The target is a bacterial DUF5615 domain-containing protein.

Target sequence: MRILADENIDAQLVLELRNLGEDVVFIAELNPGIKDQEVFDIASVEKRILLTSDKDFGEIVFRQKKITEGVILLRLSGLSISNKISKLLTLIKDHKPEIPHSFSVVTKNNIRIRRR

Starting antibody Fv, with heavy (HC) and light (LC) chains each numbered sequentially: VH: QVQLVESGGGVVRPGRSLRLSCAASGFTFSSYAMNWVRQAPGKGLEWVAYINRDSSHIYYRDSVKGRFTISRDDSKNTLYLQMNSLRTEDTAVYYCARADFLGNENGDLSLVMDVWGLGTTVTVSS VL: DIVMTQSPLSLSVTPGEPASISCRSSQSLVNDYLMNFLDWYLQKPGHSPQLLIYLVSTRFSGVPDRFSGSGSGTEYTLKISRVEAEDVGVYYCMQNVDTSITFGQGTKLEIK

Folding the sequences together gives this model.
């Protein structure tokens, strides 16, 4: 998958995705401090699935109907990095064909995928 | 102690202006989107305007577009509504409301108004 | 704008009896991701509105379990299994599917 990881994504999660062979651009490496709309615009132009932990991207997806390739929202605050990695890898391993053009939410207890 | 307090209401003639303020305390104001909602005397609730946390997305009900301006000053923890060209139909109690994304056990998210102020009264009469 | 229509507009209930309030939308409140953006608010006499139910059926923190919500598409229902005196007020449904938020007209609940 082609992924754009938002600045607030743990660098180790980006590393693990790259180790799986995913094409990940990480905002913290590229242009830290840009606003949410700019992050979404980059994802749209470059045709990348947006990976974020910021639930306020719901404004862009639901209210403006601006989704092109998909969004992965991580709601894993308070988990160890190893548990966050495990949850993300489970999403990729078990659900990869469903992620494009979907709004996917990963919590400590479940994975929810909302297809368009 | 999460609190929203509106001020700046009053009695004005049609065509005049008012600026409403909403002072926030007990939470990180800059992390939340905000709404204005109004209620005419004896009537129901009517959404007026929305502003997201970084002011990059602002929406108005059609009847106030071009006359009202929502804004925020995060350094003062204050939400504003500038109301120009006031009309008698703008007479209402104006509430500010904190917007938050709340989830359910299925991981779904919704934007809700979870904290409301006490309201400030605007009366537009000739 | 999405028009929200509540029924009934006024309801008088004997304490301990059930109440049911309907909300109909002029178009589906289900977005492209099959998420359903219907909320219920209560305004008690002399008070500001308060969130009651969101996402059709999810009770907000502190809301008693005698309140339940249901529905999909364009038709939604709020039920109170046993009305108590503290439930008096005006109930509003609200949609937030798009950038334009709209409320129903309100349903006034009174004790008989």

All structures and effects here come from computation, with outcomes judged by interface scores rather than by experiment.

## Step 1: LC D98S

Q: The starting design cannot be placed reliably on the target, so the contacts of LC D98 in CDR-L3 are unknown. What does LC D98S do?

A: It is predicted to weaken binding, and the start remains the parent sequence. The variant's placement is also uncertain. Losing the negative charge may matter, but no contacts are available to show it.

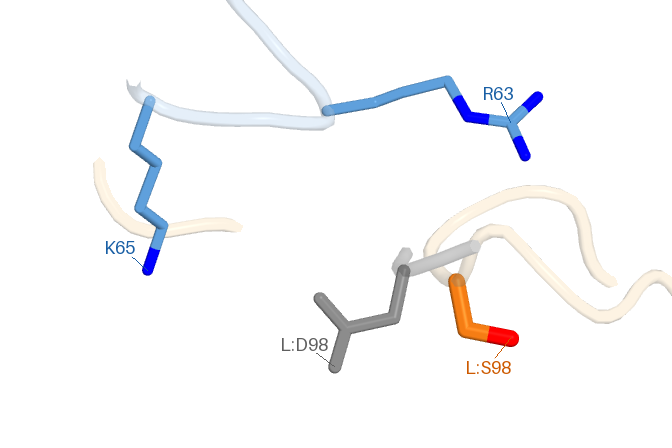
LC D98S, with the old side chain in gray, the new one in orange, and target R63 and K65 in blue. Dashes in these pictures mark polar contacts in a single prediction; the text counts only contacts that most of the models share.

## Step 2: LC T99S

Q: The neighbouring LC T99 also has no known partners. How does LC T99S, which removes a methyl group and keeps the hydroxyl, compare?

A: The variant is inferior by the score, so threonine stays. Without a trustworthy model of either complex, the cause remains open.

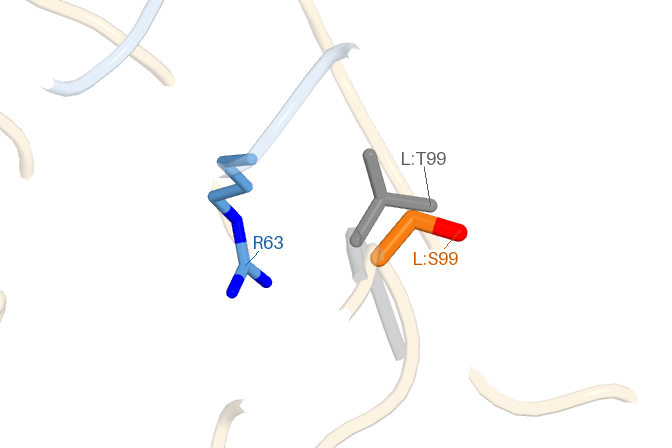
LC T99S, shown with target R63.

## Step 3: HC H57I

Q: HC H57 lies in CDR-H2, its contacts likewise undefined. What follows when HC H57I replaces its polar ring with a branched hydrocarbon?

A: The change is predicted to strengthen binding greatly, and it enters the parent sequence. The model now settles into a definite arrangement, with HC I57 against target Q37, F40 and E59. Isoleucine probably suits the nonpolar surface formed by the phenyl ring and the carbon stems of the polar side chains.

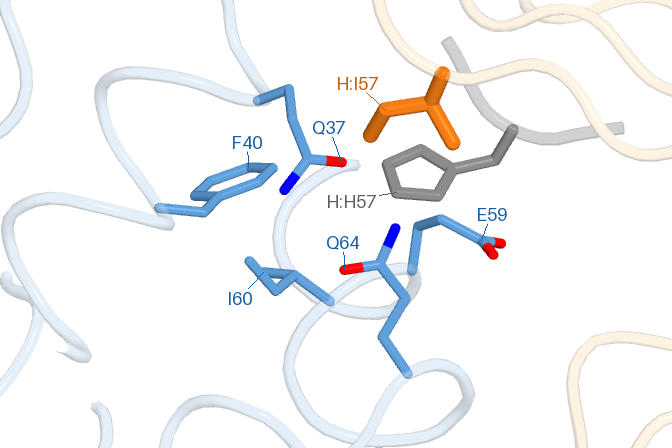
HC H57I among target Q37, F40, E59, I60 and Q64.

## Step 4: LC M35Y

Q: In CDR-L1, LC M35 rests on target F62 and F103. What is the effect of LC M35Y?

A: It is predicted to be harmless but no real help, so methionine is kept. Tyrosine still meets target F62 and touches R114 in place of F103. Elsewhere, HC R53 gains a backbone hydrogen bond to target D56 while HC F101 loses one to target K55. Such gains and losses may cancel.

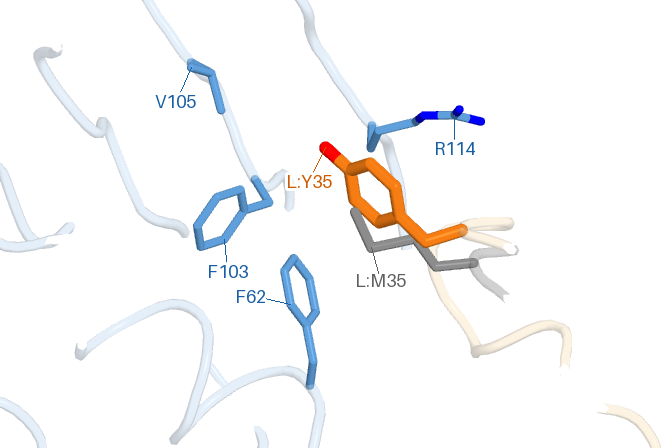
LC M35Y with target F62, F103, V105 and R114.

## Step 5: HC N52R

Q: HC N52 in CDR-H2 only grazes target D36. How does the design respond when HC N52R puts a positive charge there?

A: Predicted binding weakens, and the change is dropped. Arginine does form salt bridges with target D36 and D56, but HC S56 loses contact with target K35, and LC T99 with target Q64. Fitting in the long side chain may disturb the interface more than the charge pairs repay.

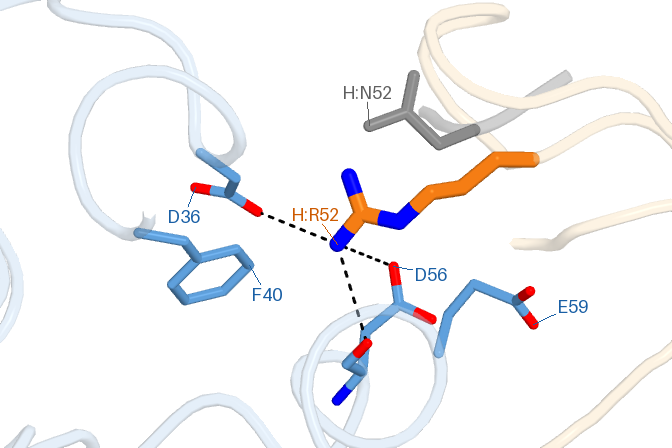
HC N52R with target D36, F40, D56 and E59.

## Step 6: HC I57L

Q: HC I57 lies against target Q37, F40 and E59. Does moving its branch point, through HC I57L, make a difference?

A: Yes, the variant is far inferior by the score, and isoleucine stays. Leucine reaches only target Q37, and HC Y59 loses both its hydrogen bond and its packing with target E59. The site seems to depend on shape as well as hydrophobicity, favoring a branch close to the backbone.

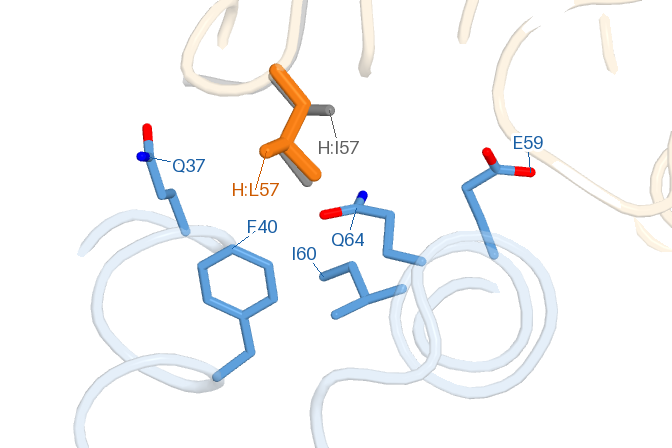
HC I57L among target Q37, F40, E59, I60 and Q64.

## Step 7: HC D54T

Q: HC D54 in CDR-H2 touches target K35 and D36, with a backbone hydrogen bond to K35. It also hydrogen bonds to the backbone of target D36, whose like charge is close by. What does the uncharged replacement HC D54T do?

A: It is predicted to be very harmful, so aspartate is retained. Threonine hydrogen bonds to target D36, but the original backbone bonds and packing disappear, as do the contacts of HC S56 with target K35 and HC Y50 with target E59. Aspartate's role in seating the loop apparently outweighs any repulsion.

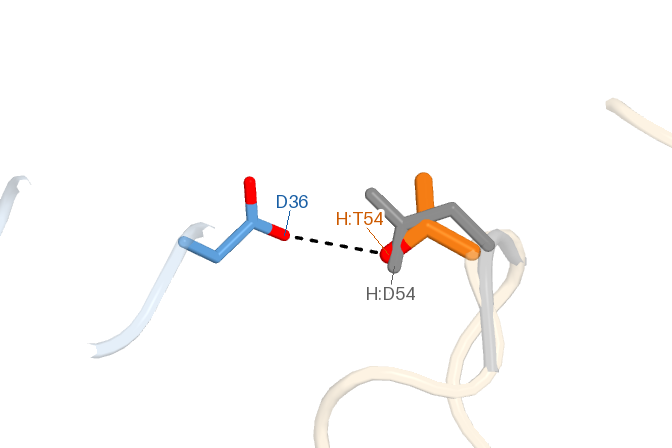
HC D54T beside target D36, with the old binder laid onto the new pose.

## Step 8: HC G103F

Q: HC G103 in CDR-H3 makes no lasting contact with the target. What happens when HC G103F adds an aromatic ring?

A: Binding is predicted to strengthen, and the change joins the parent sequence. The ring lies against target K55, L73 and R75, while HC L109 gains contact with target F62. Phenylalanine likely covers a nonpolar patch, made of the leucine and the long stems of the basic residues, that glycine left bare.

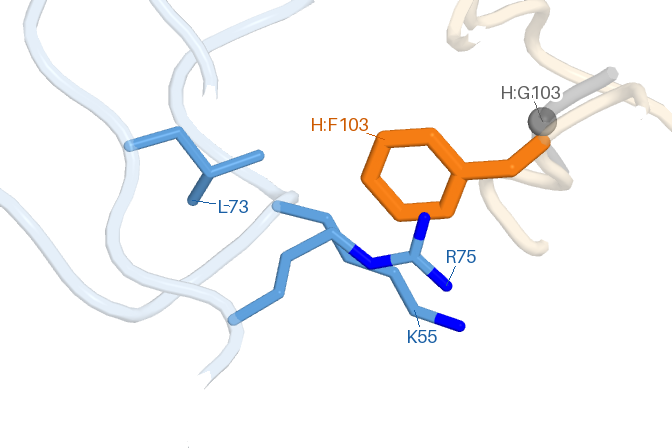
HC G103F with target K55, L73 and R75.

## Step 9: LC D98E

Q: LC D98 now shows a backbone hydrogen bond to target R63. How does the longer acid of LC D98E fare?

A: The two are about level by the score, and aspartate stays. The bond to target R63 persists, although LC V97 loses its backbone bond to target K65. Since serine was inferior in an earlier background, charge may count for more than length near these basic residues.

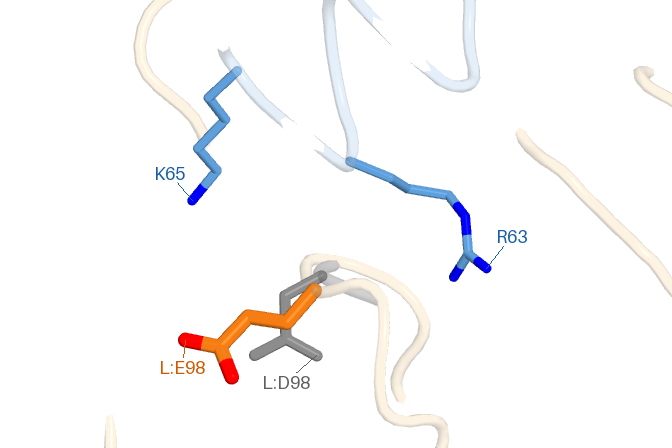
LC D98E near target R63 and K65.

## Step 10: HC G107D

Q: HC G107 in CDR-H3 lightly brushes target F103 and R112. What comes of HC G107D?

A: This variant is superior by the score and becomes the parent sequence. Aspartate forms a salt bridge with target R75 and sits against target V105. LC Y33 loses a backbone hydrogen bond to target R114, but the new interactions presumably more than compensate.

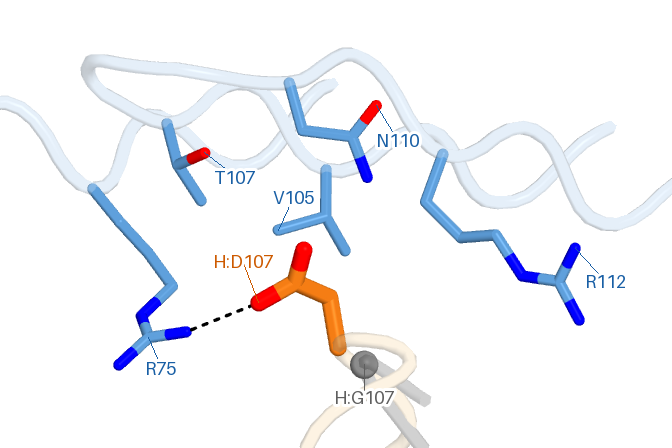
HC G107D among target R75, V105, T107, N110 and R112.

## Step 11: LC V97D

Q: LC V97 in CDR-L3 has a backbone hydrogen bond to target K65. What does LC V97D do beside this lysine?

A: Predicted binding hardly moves, so valine remains. Aspartate keeps the backbone bond and adds a salt bridge to target K65. Pairing with a flexible lysine may return only about as much as it costs to strip water from the charges.

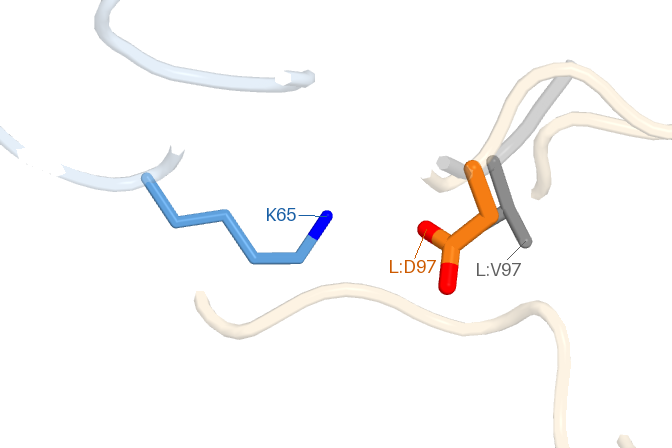
LC V97D beside target K65.

## Step 12: HC N106D

Q: HC N106 in CDR-H3 makes a backbone hydrogen bond to target R112. How does HC N106D, which turns the amide into an acid, compare?

A: The change is predicted to be neutral and is not carried forward. The same bond remains and no salt bridge appears, which suggests that this position works mainly through its backbone.

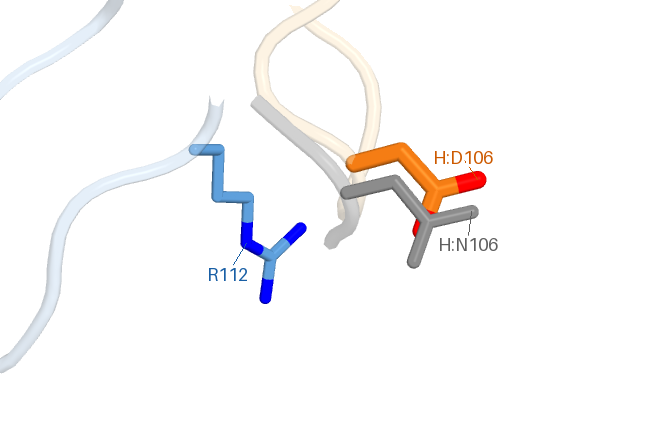
HC N106D beside target R112.

## Step 13: HC F103Y

Q: HC F103 covers target K55, L73 and R75. What is the effect of the hydroxyl added by HC F103Y?

A: By the score there is little to choose between them, and the parent sequence keeps phenylalanine. Tyrosine touches the same residues, so the shared ring probably does the work.

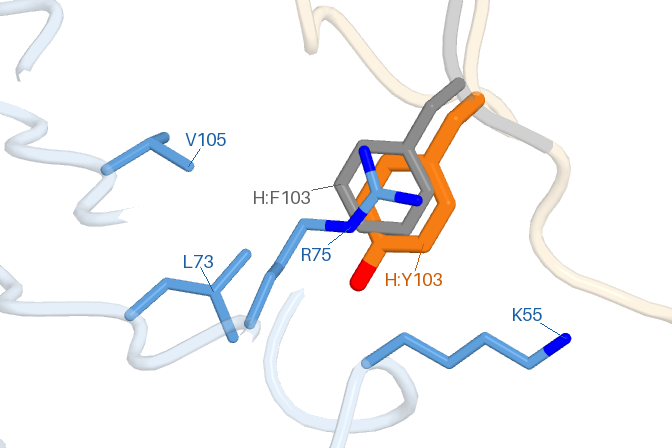
HC F103Y with target K55, L73, R75 and V105.

## Step 14: LC M35E

Q: In the current parent sequence, LC M35 contacts target F62 and R114. What happens with LC M35E?

A: The change is predicted to be harmful and is set aside. Glutamate still touches target F62 and forms a salt bridge with R112, but no longer meets R114. LC V97 also loses its bond to target K65, and LC T99 its contact with target Q64. Given that tyrosine was tolerated, the likely problem is placing a charge against the target's phenyl ring.

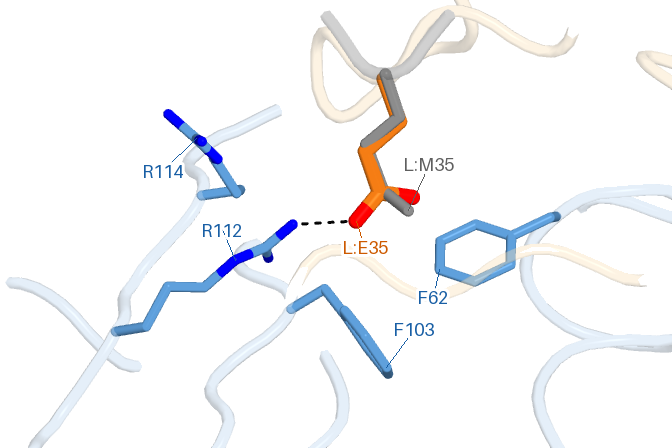
LC M35E with target F62, F103, R112 and R114.

## Step 15: HC L111A

Q: HC L111 in CDR-H3 leans on target R63. What does shortening it through HC L111A do?

A: It is predicted to be harmless, with no gain, so leucine stays. Alanine makes only glancing contact with target E59 and R63, implying that leucine's packing contributes little.

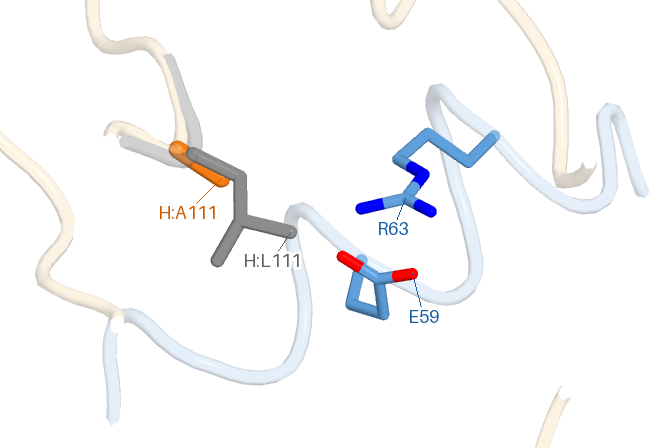
HC L111A near target E59 and R63.

## What the predictions favor

The best design overall carries HC H57I + G103F + G107D. It is far superior to the start by the score, and its interface is modelled with confidence.

Final sequence: VH: QVQLVESGGGVVRPGRSLRLSCAASGFTFSSYAMNWVRQAPGKGLEWVAYINRDSSIIYYRDSVKGRFTISRDDSKNTLYLQMNSLRTEDTAVYYCARADFLFNENDDLSLVMDVWGLGTTVTVSS VL: DIVMTQSPLSLSVTPGEPASISCRSSQSLVNDYLMNFLDWYLQKPGHSPQLLIYLVSTRFSGVPDRFSGSGSGTEYTLKISRVEAEDVGVYYCMQNVDTSITFGQGTKLEIK

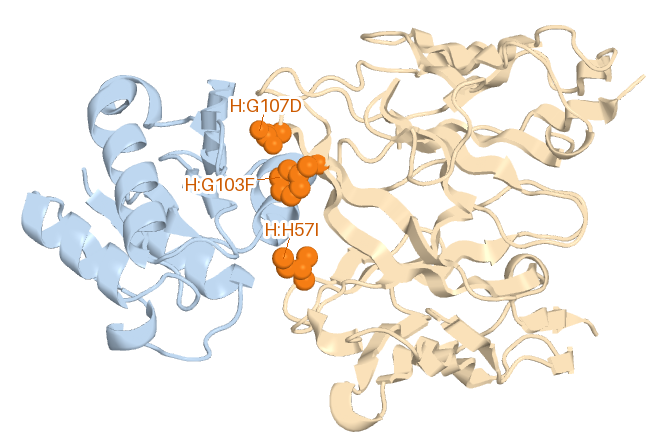
The whole final complex, with the target in pale blue, the binder in pale orange and the side chains that differ from the start as orange spheres.

The predictions are most sensitive to CDR-H2. They favor isoleucine at HC 57, against target Q37 and E59, and aspartate at HC 54, bonded to the backbone of target D36. In CDR-H3 they favor an aromatic ring at HC 103, over target K55, L73 and R75, and aspartate at HC 107 to pair with target R75. On the light chain, they prefer a sizeable uncharged residue at LC 35 against target F62, an acid at LC 98 and threonine at LC 99.

The final model also has salt bridges from HC R53 to target D36, D54 and D56, and from HC D100, HC D108 and LC D32 to target K55, R114 and R116, respectively. HC F101 lies along the target helix bearing K55 and E59, while HC L109 and LC Y33 cover target F62 and F103. These binder positions were not varied, so their importance is inferred from contacts alone.

The predictions argue against leucine at HC 57, threonine at HC 54, arginine at HC 52, glutamate at LC 35 and serine at LC 98 or 99. A new salt bridge is not enough by itself, since the changes that added such pairing ranged from helpful to harmful by the score. This target appears to reward charge where it also fits the surrounding packing.